Nanobody mutations at the surface of a putative nitroreductase

A tryptophan on a β-strand is the most distinctive residue of this site on the target, a putative NAD(P)H nitroreductase from Acanthopleuribacteraceae. The site also takes in several loops and a helical stretch rich in positive charge. The binder is a nanobody of 118 residues, and each chain is numbered sequentially, with no antibody numbering scheme. All structures and binding outcomes here are computer predictions, not measurements.

Target sequence: MPDDLHVPGDERARLILTHLRERRSLPANRMKPDPIPEDQLLAILEAANWAPTHKFTEPWRFRIYREDGRAALAKVLAETYTATAGDAFTPKKLEKIHARLAHVPLAIALIMEPSEKCGLPEYEEILAVGCAAQNLHLAAHALGIGLIWSSPRYLDHPKLRTFLQLEGRMKCFGFLYMGYPVDCWPKSKRGPVEEKIVFVES

Starting nanobody: QVQLVESGGGLVQAGGSLRLSCAASRSNIIFEEMGWYRQAPGKQRELVADISDDGNTDYADSVKGRFTIARDNAKNTAYLQMNSLKPEDTAVYYCNAEGEDFFDIDLWGQGTQVTVSS

The tryptophan is the target's W149. In the starting model, F102 and F103 of the binder's CDR3 rest against it, and the binder's D104 pairs with its backbone. The target's lysines meet polar binder residues: K92 meets D58, K93 meets N96, E98 and D106, and K96 meets E33 and E98. The nanobody framework lies against the target from A88 to K93. Each candidate is made from the running best and compared with it, beginning with this design.

The first candidate combines D58F in CDR2 with F102L and F103I in CDR3, and it is a far poorer predicted binder. The mutations remove the salt bridge to the target's K92 and the aromatic rings beside its W149. No reliable binding arrangement emerges, so there are no new contacts to inspect, and the blame cannot be divided among the mutations.

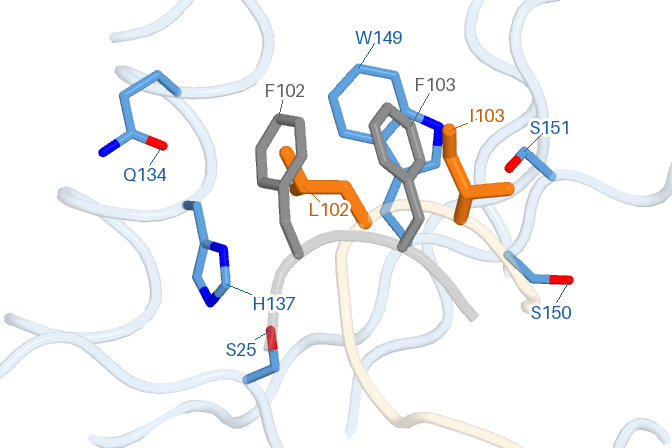
F102L and F103I near the target's W149 and S151, with old side chains in gray, new ones in orange and target residues in blue. Each close-up shows one of several predicted models, with close polar atoms joined by dashes; some don't hold up in repeat predictions, and the text doesn't count them.

Making E98S, F102W and D104Y together in CDR3 is expected to hurt severely. In the running best, E98 forms salt bridges with the target's K93 and K96, and D104 with its R100. The candidate gives up these charges, adds aromatic bulk and cannot be placed with confidence. Losing acids that face a basic surface is a plausible cause, though crowding could also contribute.

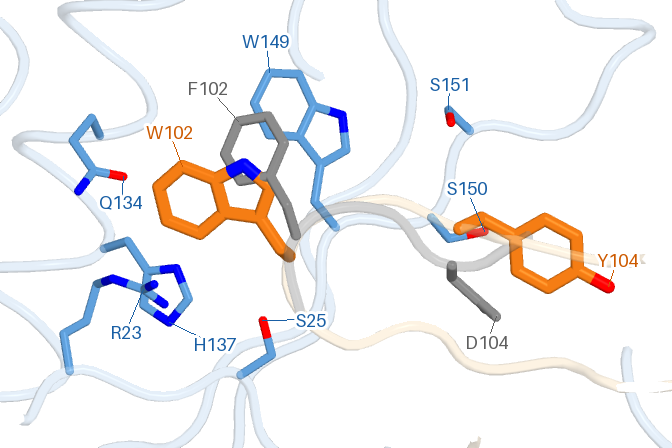
D104Y and F102W, overlaid on the earlier pose near the target's W149, S150 and S151.

With N96S, F103H and D106E, all in CDR3, the nanobody is a much poorer predicted binder. N96 originally hydrogen-bonds to the target's K93, and D106 forms a salt bridge with it. The replacements change the reach of both side chains, while histidine puts a more polar ring where F103 meets the target's W149. The modelled complex is too uncertain to show which change matters.

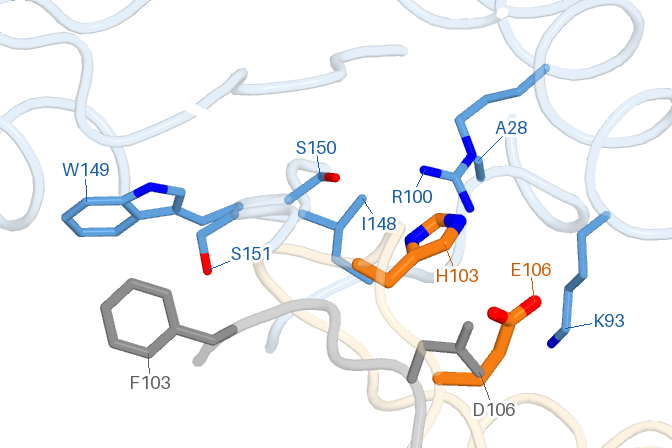
F103H and D106E, overlaid on the earlier pose near the target's K93, R100 and W149.

F103L alone leaves predicted binding about where it is. Phenylalanine lies against the target's W149 and S151, whereas leucine only grazes them. Since that contact can fade at little cost, the ring at position 103 appears dispensable. The mutation is not carried forward.

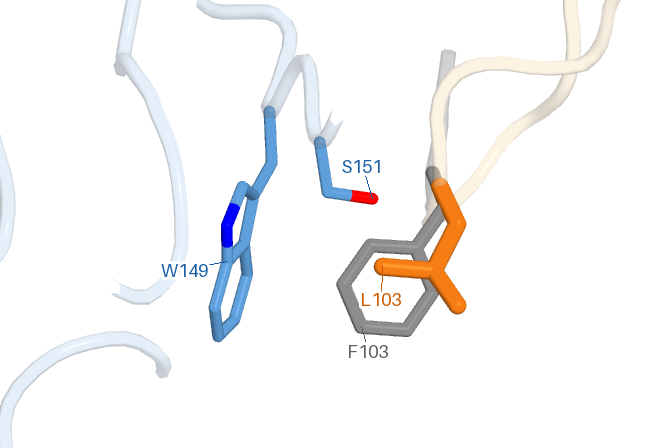
F103L beside the target's W149 and S151.

E98S by itself gives a far poorer predicted binder. Serine is short and neutral, so it cannot reproduce the glutamate's salt bridges to the target's K93 and K96, and the model finds no convincing way to seat the nanobody. Here the loss belongs to a single mutation, which suggests that an acid reaching these lysines anchors the interface. It could also suffice to explain the earlier combination containing E98S.

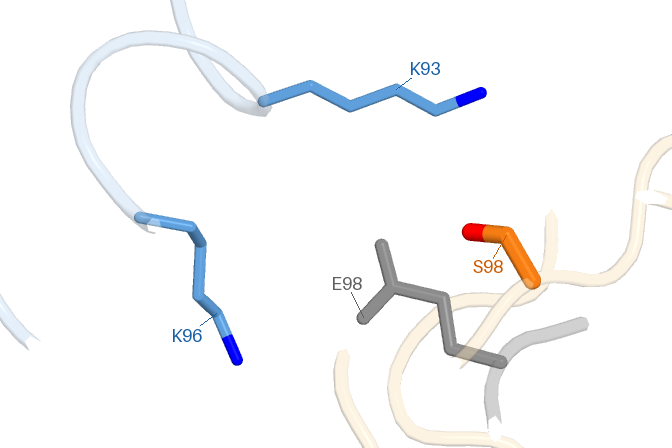
E98S with the target's K93 and K96.

D53W, in CDR2, is expected to help, and this candidate becomes the running best. The aspartate's salt bridge to the target's R30 disappears, and the tryptophan makes no consistent contact of its own. However, the binder's E32 now pairs with R30. In the framework, Q39 and R45 gain hydrogen bonds to the target's D87 and T90 respectively, while some packing against T90 is lost. The benefit may come from this rearrangement, since contacts at position 53 do not explain it.

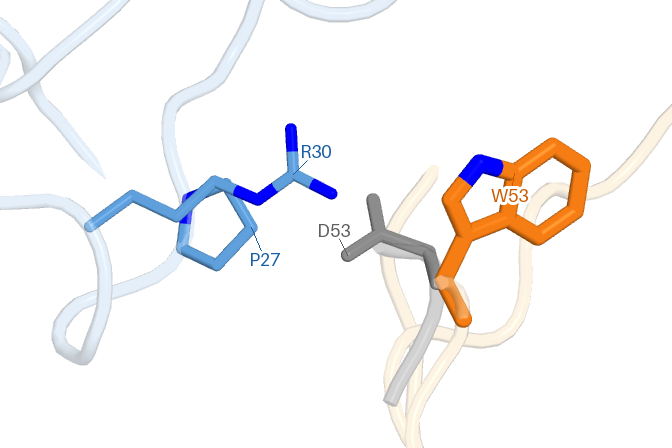
D53W near the target's P27 and R30.

The next candidate carries N28T and E32M in CDR1 and D101G in CDR3, and its predicted binding is essentially unchanged. The mutated CDR1 positions let go of the target's K189, P27 and R30. The nanobody shifts, bringing its F31 against the target's S25, P27 and I148. D101 has only faint contacts in the running best, while glycine there makes a backbone hydrogen bond with the target's W149. Gains and losses may cancel, and the candidate is set aside.

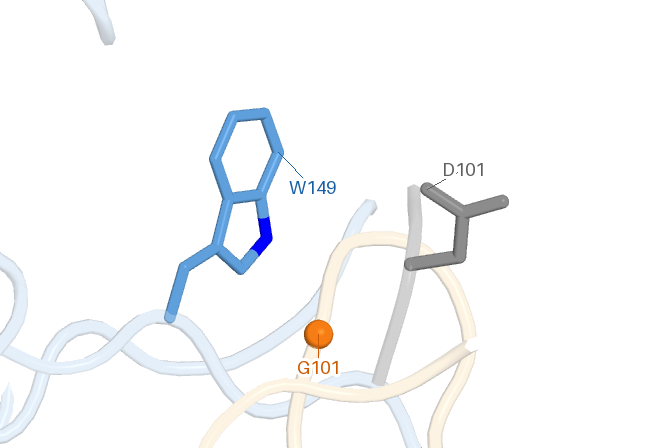
D101G beside the target's W149, with the old binder overlaid on the new pose.

F102I is expected neither to help nor to hurt. Isoleucine rests on the target's W149 just as phenylalanine does, although some contacts elsewhere drop away. This suggests that the tryptophan can be served by a hydrophobic partner without an aromatic ring. The running best still carries only D53W.

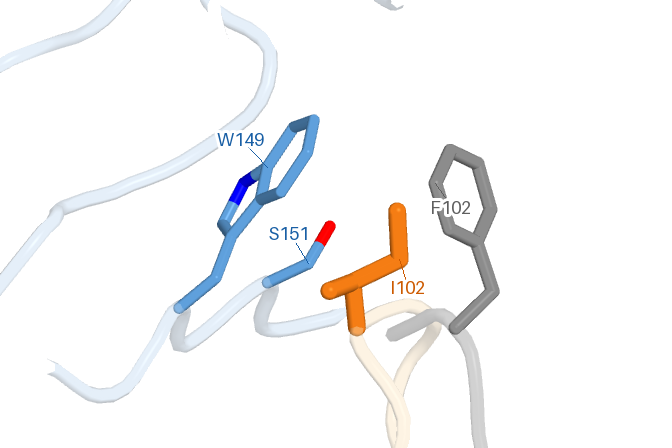
F102I with the target's W149 and S151, the old binder overlaid on the new pose.

Combining N28T, F102I and F103P produces a better predicted binder, and all three mutations are kept. T28 loses the asparagine's contact with the target's K189, I102 stays on W149, and P103 meets R153 instead of W149. Elsewhere, the binder's D50 gains a salt bridge to the target's K96. The binder's E100 takes over from D104 as the partner of the target's R100 and also hydrogen-bonds to the backbone of its A28.

Proline restricts the backbone, so it may favor a CDR3 shape that suits this surface. F102I is neutral alone and N28T has appeared in a neutral combination, which makes the proline a tempting explanation. It is not introduced alone, however, so the gain belongs to the set.

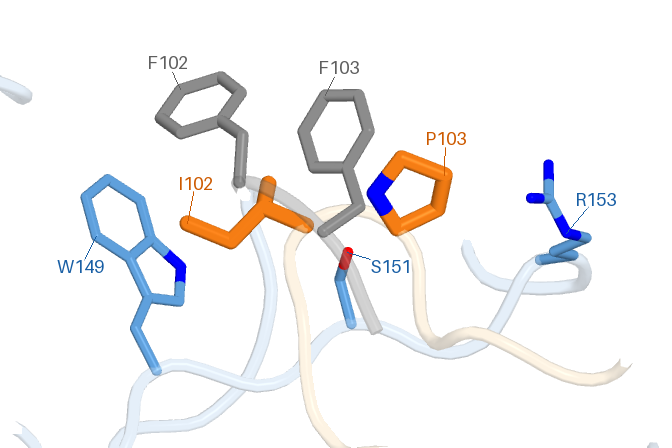
F102I and F103P with the target's W149, S151 and R153, the old binder overlaid on the new pose.

D58E, in CDR2, is expected to hurt. The longer glutamate still forms a salt bridge with the target's K92, but the binder's R45 exchanges its backbone hydrogen bond to the target's T90 for simple packing. Perhaps the added length nudges the neighboring framework out of position. Keeping a charge does not guarantee keeping the geometry around it, and the aspartate stays.

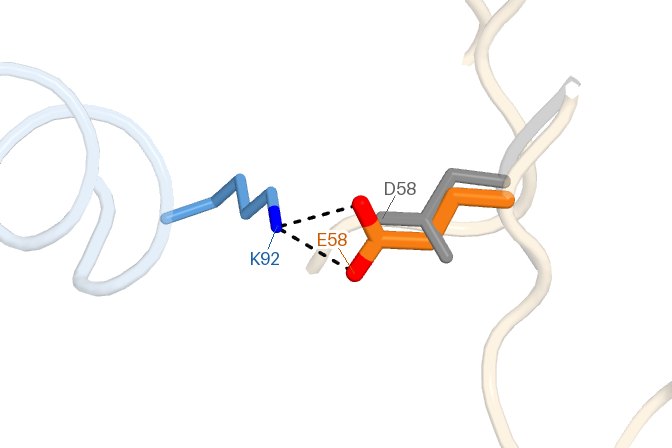
D58E beside the target's K92.

A candidate with N96M, D101E and D106T in CDR3 is a much poorer predicted binder. In the running best, N96 and D106 both engage the target's K93, and the backbone of D101 pairs with that of the target's S151. Methionine cannot replace the amide's hydrogen bond, and threonine has no charge. No dependable complex is obtained. Disruption around K93 is a reasonable guess, as the earlier candidate altering positions 96 and 106 also fares badly, but neither isolates a cause.

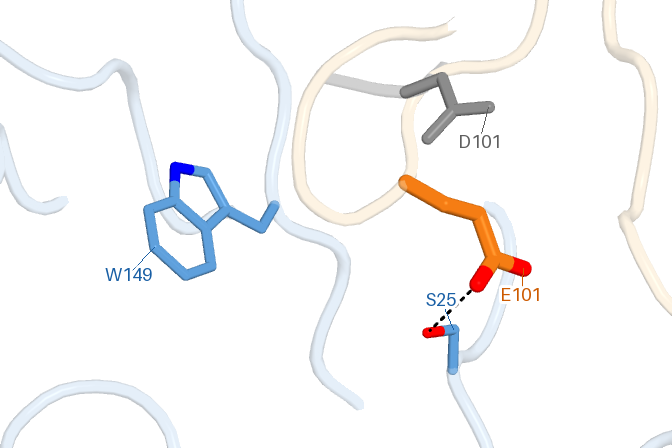
D101E with the target's S25 and W149.

G55L in CDR2, together with E100L and D101G in CDR3, yields a better predicted binder and becomes the running best. The binder's position 100 gives up its salt bridge to the target's R100 and its hydrogen bond to A28. Leucine instead nestles among the target's R100, I148, S150 and Y177. Isoleucine, a tyrosine ring and the hydrocarbon stem of arginine all offer nonpolar surface, which may be why leucine suits a spot next to a positive charge.

G101 keeps the backbone hydrogen bond to the target's S151 and also pairs with W149, perhaps because a residue without a side chain can approach the strand closely. The binder's W53 now reaches the target's P27, while E32 loses its salt bridge. L55 has no lasting contact with the target. The contacts thus point toward the CDR3 mutations, although none of the three is tested separately.

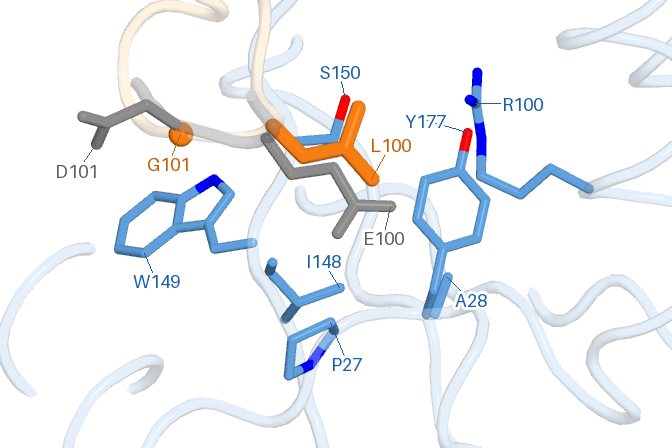
E100L and D101G among the target's R100, I148, W149, S150 and Y177.

Changing consecutive CDR3 residues with G101L, I102R and P103M is expected to hurt greatly. L101 touches the target's S25 but loses the backbone pairing with W149 and S151, and the charged R102 fails to hold isoleucine's place on W149. M103 occupies the patch that L100 fills in the running best, while L100 turns up against the target's P27. The loop seems to have rearranged, and the binder's D50 and W53 lose contacts as well.

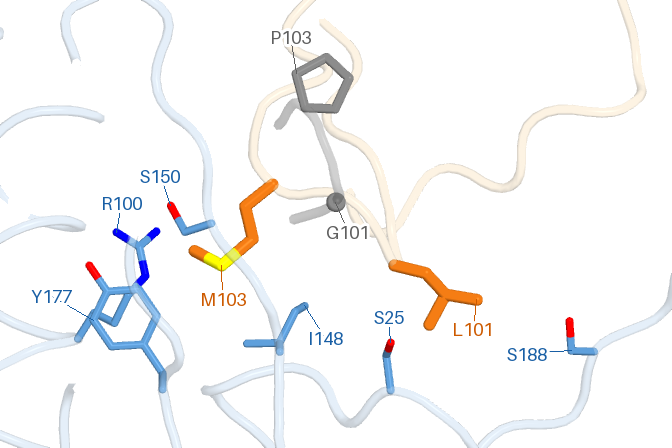
G101L and P103M near the target's S25, R100, I148 and Y177, the old binder overlaid on the new pose.

D104Y, a single CDR3 mutation, makes a far poorer predicted binder. In the running best, the aspartate hydrogen-bonds to the target's S150 and to the backbone of S151, and it lies against P152. Tyrosine instead leans on I148 and S150, and its backbone pairs with W149 in place of S151. The binder's D50 also loses the target's K96, and W53 loses P27 and R30. A small hydrogen-bond acceptor at position 104 may be what keeps the loop aligned.

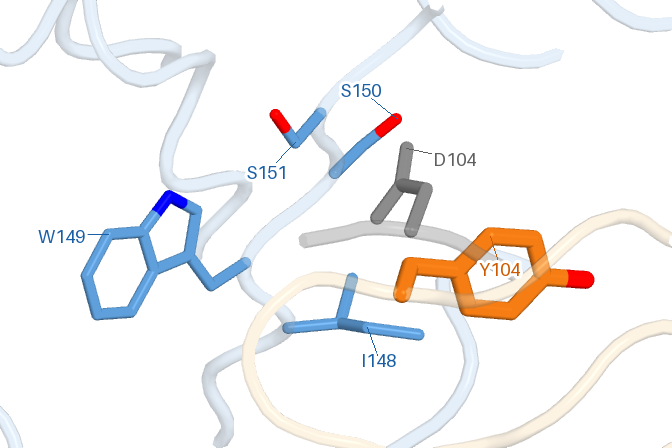
D104Y with the target's I148 through S151, the old binder overlaid on the new pose.

P103S is expected to hurt badly. Proline only brushes the target's S151 and R153, and serine only brushes S151, so direct contact explains little. The larger changes lie elsewhere: the binder's L100 leaves the target's R100 and meets P27 and P186, while W53 loses its packing. Proline probably matters here by shaping the loop. Position 103 tolerates leucine in the starting design, so its demands seem to depend on the surrounding sequence.

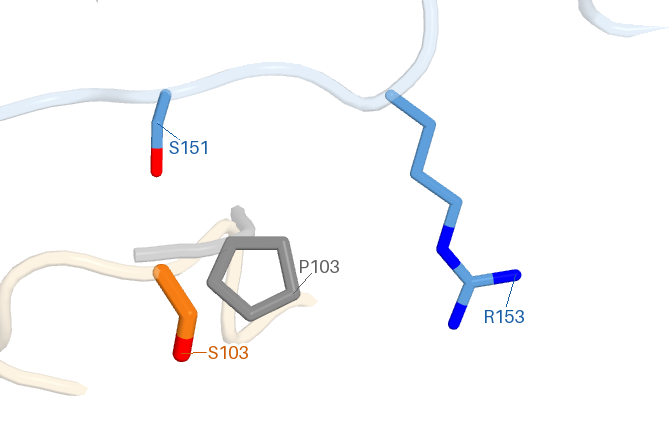
P103S beside the target's S151 and R153.

With D104V, the nanobody is a much poorer predicted binder. It shifts on the target, and valine behaves much like tyrosine, resting on the target's I148 and S150 and pairing with the backbone of W149. The same D50 and W53 contacts disappear. Because a small side chain does the same kind of damage as a large one, the missing carboxylate and its hydrogen bonds are a likelier cause than bulk.

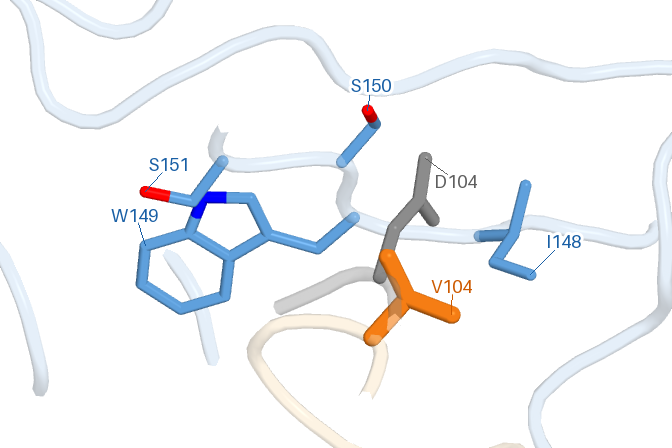
D104V with the target's I148 through S151, the old binder overlaid on the new pose.

The best design overall carries N28T, D53W, G55L, E100L, D101G, F102I and F103P. It is a far better predicted binder than the starting nanobody, and its interface is modelled with confidence.

Final nanobody: QVQLVESGGGLVQAGGSLRLSCAASRSTIIFEEMGWYRQAPGKQRELVADISWDLNTDYADSVKGRFTIARDNAKNTAYLQMNSLKPEDTAVYYCNAEGLGIPDIDLWGQGTQVTVSS

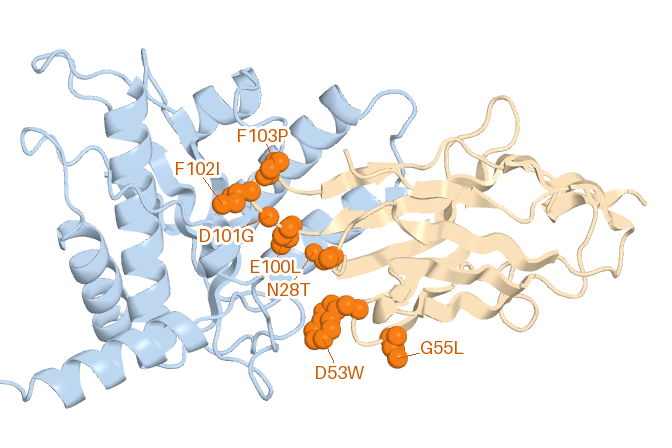
The whole final complex, with the target in pale blue, the binder in pale orange and side chains that differ from the start as orange spheres.

Against this target, the predictions favor a binder that answers the helical lysines with well-placed acids. The clearest case is the binder's E98, which spans the target's K93 and K96. The binder's N96 and D106 support it at K93, and E33 and D50 at K96. At position 58, facing the target's K92, aspartate is preferred to glutamate. Framework residues Y37, Q44, R45, L47 and W108 cover the adjoining surface, while in CDR2, W53 rests on the target's P27 and R30, and D54 pairs with R30.

Along the target's W149 strand, the predictions favor hydrophobic packing combined with backbone pairing. In the binder this means leucine at 100 for the patch around the target's I148 and Y177, glycine at 101 close to the strand, a hydrophobic side chain at 102 against W149, proline at 103, probably for loop shape, and aspartate at 104 for hydrogen bonds to S150 and S151. They argue against removing the charge at 98, putting tyrosine or valine at 104, exchanging the proline for serine, or filling positions 101 to 103 with long side chains.